# Swapping side chains on a minibinder for an SGNH hydrolase-type esterase

The target is an SGNH hydrolase-type esterase domain-containing protein from Actinomycetes.

Target sequence: MITVLIGSNDARASLAGYPVERAMKRKQLPERPSADWFQQCLGNVVERLRTRTDATIALLSLPVLGQQLDGAAARASQAYSRMIAEVASVKEASYPPLHERQTEELRQADPTPIPYRDPTPAASASVLVRRALLRRSLDTVSRRRGLVLTTDHVHQNSRGAALVAEVIDTWLRTRSV

Starting binder: MSEEQRRLRERLTEILLAGSLPDPDGDGDSVNVIRPSDLGADPDDDDNALIVILAQDTATFDPEQVRRS

A model of the two together, with the target as the first chain:
Amino acid sequence: MITVLIGSNDARASLAGYPVERAMKRKQLPERPSADWFQQCLGNVVERLRTRTDATIALLSLPVLGQQLDGAAARASQAYSRMIAEVASVKEASYPPLHERQTEELRQADPTPIPYRDPTPAASASVLVRRALLRRSLDTVSRRRGLVLTTDHVHQNSRGAALVAEVIDTWLRTRSV
Amino acid sequence: MSEEQRRLRERLTEILLAGSLPDPDGDGDSVNVIRPSDLGADPDDDDNALIVILAQDTATFDPEQVRRS
Repeated sequence: MITVLIGSNDARASLAGYPVERAMKRKQLPERPSADWFQQCLGNVVERLRTRTDATIALLSLPVLGQQLDGAAARASQAYSRMIAEVASVKEASYPPLHERQTEELRQADPTPIPYRDPTPAASASVLVRRALLRRSLDTVSRRRGLVLTTDHVHQNSRGAALVAEVIDTWLRTRSV
Repeated sequence: MSEEQRRLRERLTEILLAGSLPDPDGDGDSVNVIRPSDLGADPDDDDNALIVILAQDTATFDPEQVRRS
């Protein structure tokens, strides 16, 4: 079984303030990101995985960008999630509904209406940490910023990551039926 | 929720959180291959690997990253 969560940067690239030219150079992207390019690349992800495995493939919808559900960032992650659902349908892959789950969580939390800002300048988080202490540090950053699911409008805090785990686990438990 | 299910979700949450950290380059391109043994299950099940890919750009996806080591 293979679960794929991919495309958050593609959705970010559709938003104002994303440094498209810098990202293309750093990542050696062969083409400027676009909705059509994203769908083509995602279809290729599914096909290339199938040439290598017999695994069941699931394409997760994207994490919510920002936390204003009526804002441009959340609409972009929703639109790209609908493209993921379409690719999953055409390619006969599963679609675990992460964006929908995070949308529900945000509605219930009724978060502070903080405008989306692209976190293009990287935090100096060169230390990859699996310990609860780093988790608490990231959650402290989120609380100080008024962010419910993310540390920086894009990257998950412990609550955001727990929803990803929930959606994956739910899919794993229901795929046998 | 069973105690096994709770442990699975907690372990998966920790791995996903580590994979979601900002990259110094600001693109967040990380690939996490997660196997049943990484979640505390039987390593004999690793041939049916649970693979979680946290790559941010679809154009940079390399299926060689999914290969078992």

Nothing here has been made or measured: every structure and binding effect is a prediction.

## The binder's loops, strand and first helix

Problem: The binder's Phe61 rests on target Ile6, Val45 and Leu49. What happens when the first step swaps phenylalanine 61 to valine?

Solution: Predicted binding is reduced, so the starting design remains the baseline. Val61 keeps target Ile6 and Val45 but misses Leu49, and probably fills this hydrophobic patch less well.

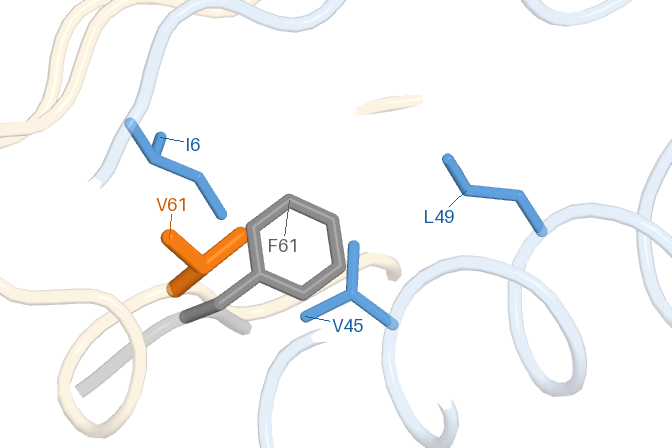
Phenylalanine 61 to valine, with the old side chain gray, the new one orange, and target Ile6, Val45 and Leu49 blue. Each close-up shows one of several predicted models, with close polar atoms joined by dashes; the discussion ignores those that don't recur across predictions.

Problem: Binder Ile53 grazes target Leu5, and Asp57 forms a salt bridge with target Lys27. What about isoleucine 53 to glutamate with aspartate 57 to glycine?

Solution: Predicted affinity falls, and both swaps are dropped. Gly57 loses the bridge, while Glu53 puts charge near the target's nonpolar Leu5 and Ile6. Either could be responsible.

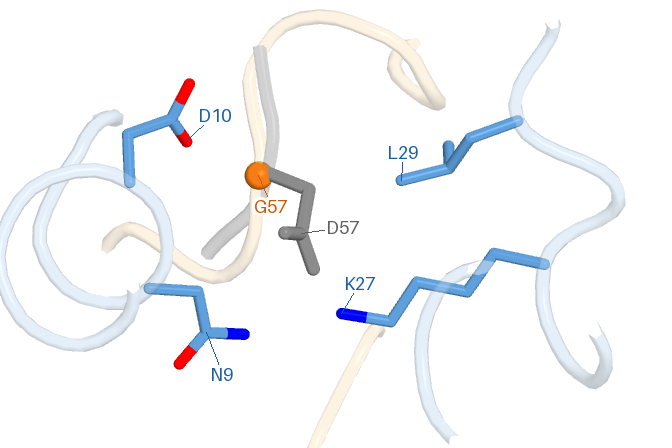
Aspartate 57 to glycine, near target Asn9, Asp10 and Lys27.

Problem: On the binder's first helix, Gln5 hydrogen-bonds to target Asp169 and touches Arg173, while Arg9 salt-bridges to Asp169. How do glutamine 5 to tyrosine and arginine 9 to tyrosine fare together?

Solution: Predicted binding is sharply reduced, and the baseline stands. The binder cannot be placed reliably, so new contacts are unknown. Disrupting both links to target Asp169 is a plausible cause.

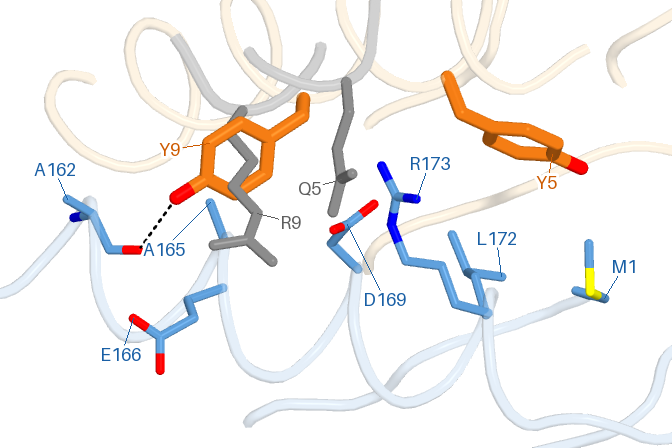
Glutamine 5 and arginine 9 to tyrosine, with target Glu166, Asp169 and Arg173.

Problem: Loop residue Leu21 lies against target Leu128 and Leu138, and strand residue Leu54 brushes target Leu5. What follows from leucine 21 to glutamate plus leucine 54 to glutamine?

Solution: Predicted affinity rises, and both swaps enter the baseline. Glu21 salt-bridges to target Arg131, while Gln54 still makes little contact. The binder's strand also gains a backbone hydrogen bond to target Met1 and packing on Ile2. Neither swap can take sole credit.

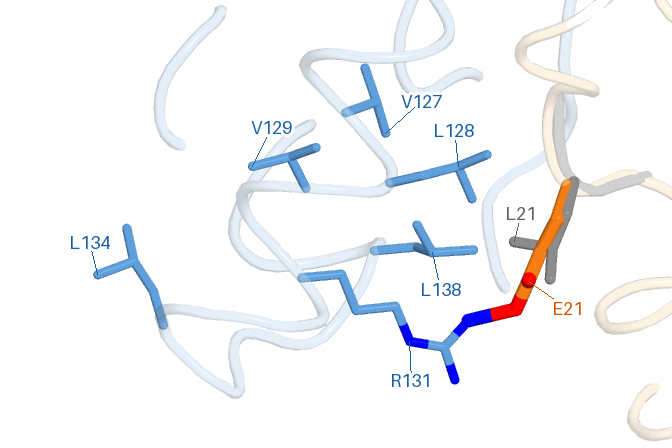
Leucine 21 to glutamate, beside target Leu128, Arg131 and Leu138.

Problem: Leu16, on the binder's first helix, contacts target Val164 and Ala165. What does leucine 16 to phenylalanine do?

Solution: Predicted binding is improved, and Phe16 joins the baseline. The ring touches target Leu5, Ala161, Val164 and Ile168, apparently filling a hydrophobic space between the target's strand and helix.

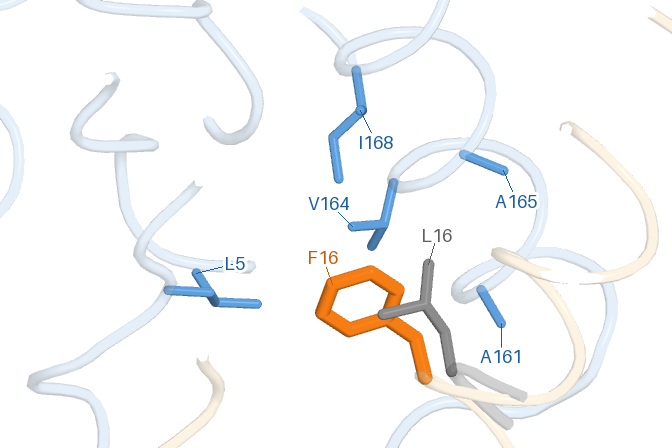
Leucine 16 to phenylalanine, among target Leu5, Ala161, Val164 and Ile168.

Problem: Binder Gln5 now hydrogen-bonds to target Asp169 and Arg173, and Thr13 sits on target Ala161 and Ala162. What if we swap glutamine 5 to leucine and threonine 13 to phenylalanine?

Solution: The pair lowers predicted affinity and is discarded. Phe13 reaches further, to target Arg135 and Ser158, but Leu5 cannot make the side-chain hydrogen bonds. That loss may outweigh the added packing.

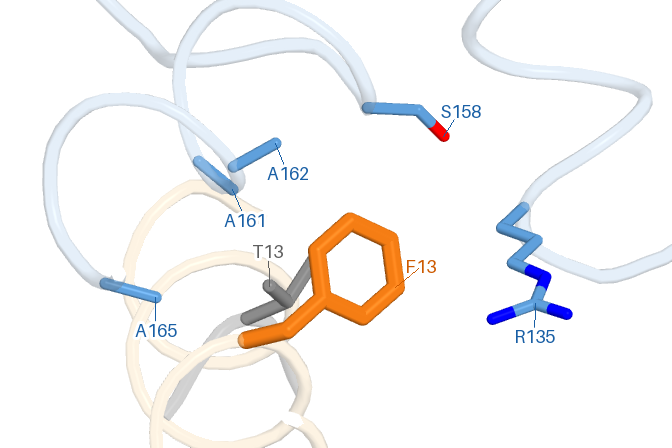
Threonine 13 to phenylalanine, near target Arg135, Ser158, Ala161 and Ala162.

## The strand pairing and surrounding loops

Problem: Binder Ile51 pairs its backbone with target Met1 and Thr3 and leans on Ile2. Pro63 touches target Arg48 and Leu49. How does the design take isoleucine 51 to glutamate with proline 63 to leucine?

Solution: Predicted binding is reduced, so neither stays. Glu51 preserves the pairing but loses target Ile2, Leu63 loses target Leu49, and binder Glu64 loses its bridge to target Arg52. Poorer nonpolar packing likely contributes.

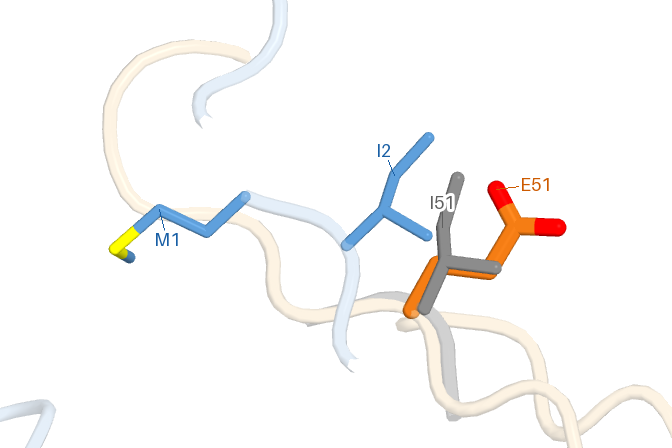
Isoleucine 51 to glutamate, beside target Met1 and Ile2.

Problem: Binder Glu21 now only skims target Arg131 and His155. Thr58 hydrogen-bonds to target Asp10 and nestles against Ile6, Phe38, Cys41 and Leu42. What comes of glutamate 21 to leucine and threonine 58 to alanine?

Solution: Predicted binding is unchanged, and the baseline holds. Leu21 regains target Leu138, while Ala58 keeps the backbone bond to Asp10 and touches Phe38 and Cys41. The effects may cancel, or Glu21 may matter less than its earlier salt bridge suggested.

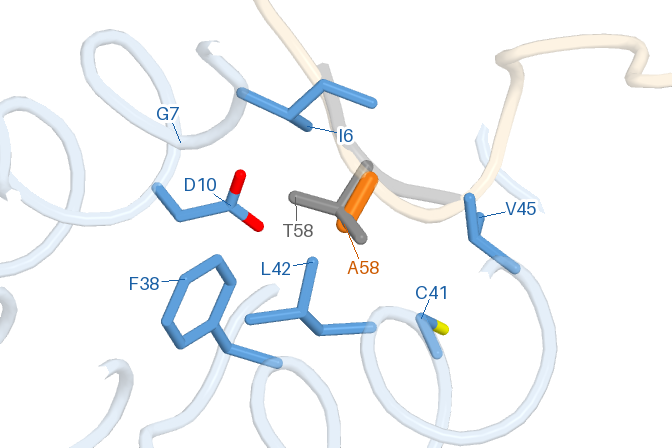
Threonine 58 to alanine, among target Ile6, Asp10, Phe38, Cys41 and Leu42.

Problem: Binder Asp23 hardly reaches target Arg26, and Glu64 salt-bridges to target Arg52. What is the effect of aspartate 23 to tryptophan with glutamate 64 to glutamine?

Solution: Predicted affinity holds level, and the pair is not kept. Trp23 meets target Pro121, and Gln64 still touches Arg52. The bridge may be dispensable, or the new packing may compensate.

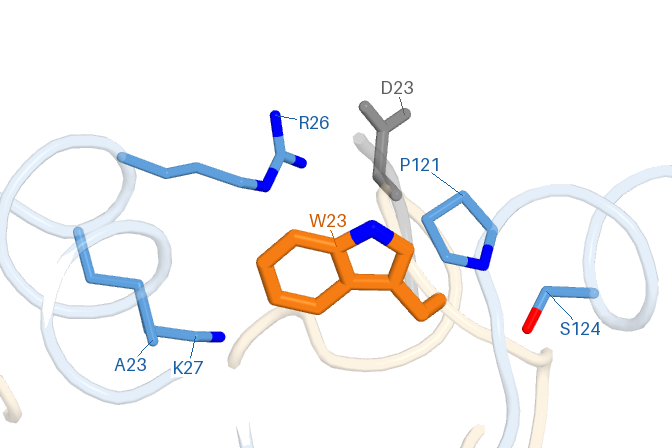
Aspartate 23 to tryptophan, with the old binder overlaid on the new pose, near target Arg26 and Pro121.

## The target helix around Ile168

Problem: Binder Leu8 grazes target Asp169 and Leu172, while Leu12 rests on target Ala165 and Ile168. Where do leucine 8 to phenylalanine and leucine 12 to isoleucine lead?

Solution: Predicted affinity falls, and both leucines stay. Phe8 presses on target Asp169 and Leu172, and Ile12 keeps the same partners. Binder Phe16 loses target Ala161, suggesting a shift in the helix.

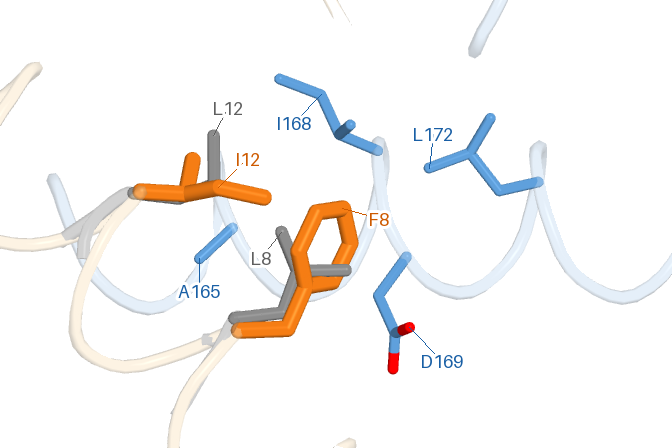
Leucine 8 to phenylalanine and leucine 12 to isoleucine, facing target Ala165, Ile168, Asp169 and Leu172.

Problem: Binder Gln5 bonds to target Asp169 and Arg173, with Leu8 just brushing Asp169 and Leu172. What about glutamine 5 to arginine and leucine 8 to tyrosine?

Solution: This step reduces predicted binding and is set aside. Arg5 bridges to target Asp169 but sits near the positive Arg173, and Tyr8 lies on target Leu172. Repulsion or the bulky ring could explain it.

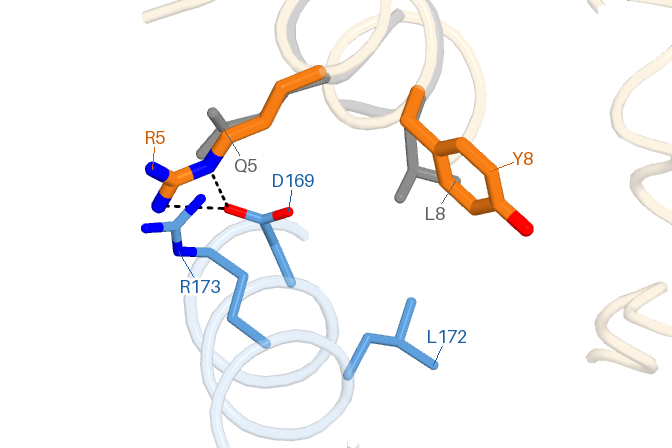
Glutamine 5 to arginine and leucine 8 to tyrosine, beside target Asp169, Leu172 and Arg173.

Problem: Binder Leu12 covers target Ala165 and Ile168. What does leucine 12 to valine do alone?

Solution: Predicted binding is unchanged, and Leu12 remains. Val12 keeps only target Ala165. This tolerance hints that Phe8, more than Ile12, caused the earlier drop.

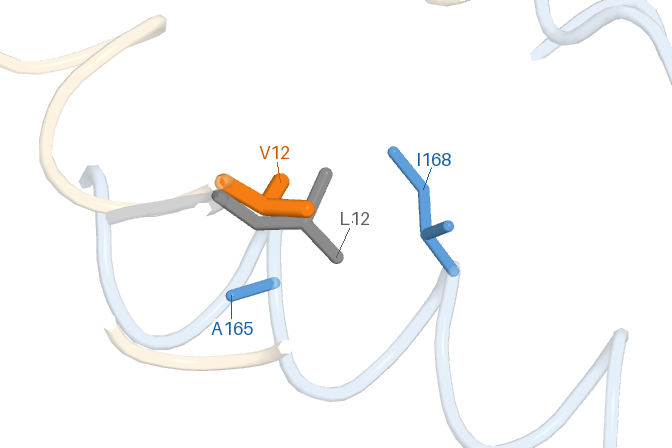
Leucine 12 to valine, facing target Ala165 and Ile168.

## The central strand and polar edges

Problem: Loop residue Ser20 touches target His155, and strand residue Val52 skims target Thr3. How do serine 20 to threonine and valine 52 to tyrosine fare?

Solution: Predicted affinity falls steeply, so the baseline stands. Thr20 makes only faint contact, and binder Asp57 loses its hydrogen bond to target Asn9. Tyr52 reaches target Leu5 and Ile168, which Phe16 already covers, so crowding is possible, though neither swap is isolated.

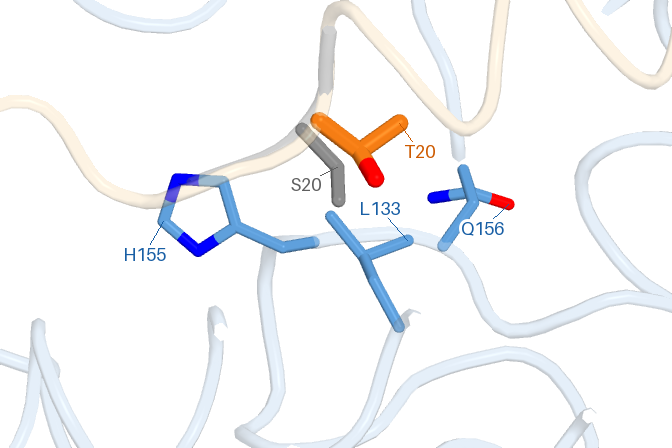
Serine 20 to threonine, near target His155 and Gln156.

Problem: Binder Arg9 touches target Glu166 and bridges to Asp169. Asp57 bonds to target Asn9 and bridges to Lys27. What happens with arginine 9 to tyrosine and aspartate 57 to asparagine?

Solution: Predicted binding is reduced, and both swaps are dropped. Tyr9 hydrogen-bonds to the backbone of target Ala162, and Asn57 keeps target Asn9. Both salt bridges vanish, which is the likely cost.

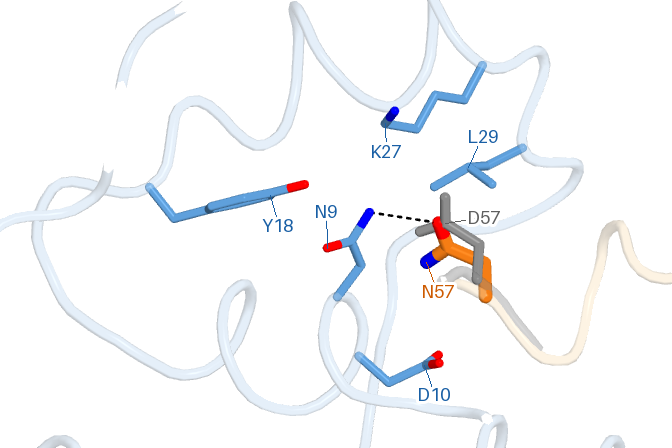
Aspartate 57 to asparagine, near target Asn9, Lys27 and Leu29.

Problem: Binder Gln5 links target Asp169 and Arg173, while Ala55 pairs with the backbone of target Leu5 and touches Ile6. What of glutamine 5 to glutamate plus alanine 55 to methionine?

Solution: Predicted affinity barely moves, and neither is adopted. Glu5 bridges to target Arg173 but sits near the negative Asp169, so attraction and repulsion may offset. Met55 adds a backbone bond to target Gly7.

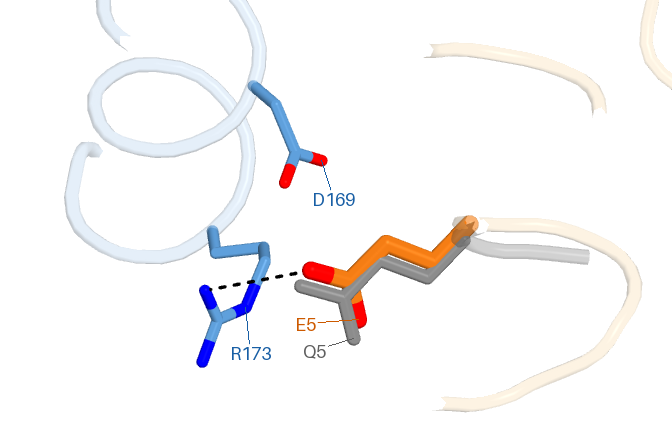
Glutamine 5 to glutamate, beside target Asp169 and Arg173.

Problem: Binder Pro63 lies on target Arg48 and Leu49. What does proline 63 to valine bring?

Solution: Predicted binding is unchanged, so proline stays. Val63 keeps both partners and adds target Val45, while binder Asp62 loses its bridge to Arg48, perhaps an even trade.

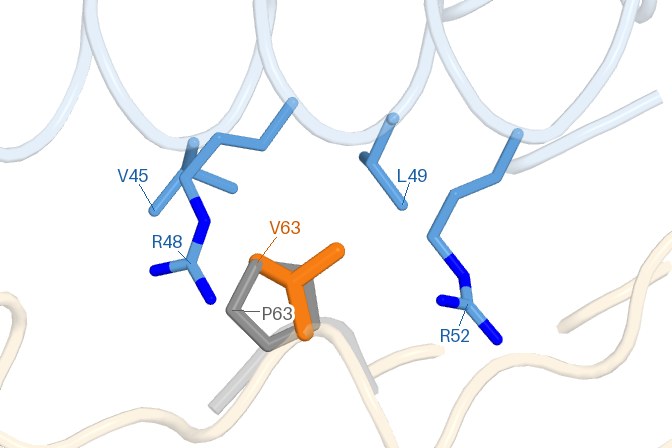
Proline 63 to valine, near target Val45, Arg48 and Leu49.

## What this target wants

The best design carries Glu21, Gln54 and Phe16. Its predicted binding is greatly improved over the start, and its interface is modelled with confidence.

Final binder: MSEEQRRLRERLTEIFLAGSEPDPDGDGDSVNVIRPSDLGADPDDDDNALIVIQAQDTATFDPEQVRRS

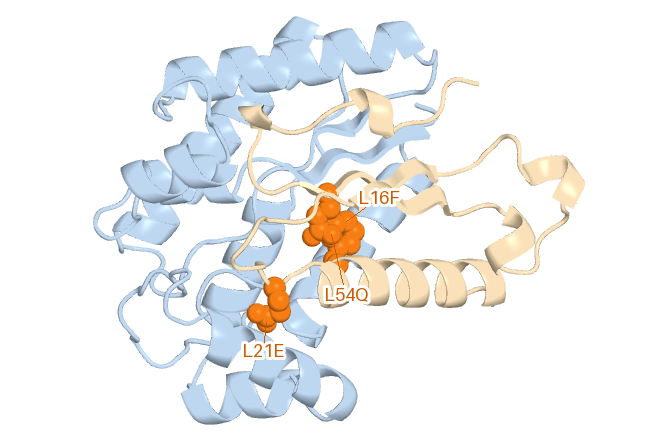
The final complex, with the target pale blue, the binder pale orange and the changed side chains as orange spheres.

The predictions favor a binder strand that pairs with the target's first strand through Ile51, Ile53 and Ala55, with nonpolar side chains at 51 and 53. Single swaps support aromatic rings at binder position 16, against target Leu5 and Ile168, and at 61, near target Ile6 and Val45. Binder positions 12 and 63 accept valine.

Evidence for the polar contacts comes from paired swaps. It favors binder Arg9 opposite target Asp169, Asp57 opposite target Lys27, and a hydrogen-bonding Gln5 between target Asp169 and Arg173. Glu21 and Gln54 help as a pair, with their separate roles unresolved.

The predictions argue against removing those salt bridges, putting glutamate at binder positions 51 or 53, or adding rings at 5, 8, 9, 13 or 52, though each was tried only alongside another swap. Extra contacts alone often fail to raise predicted affinity.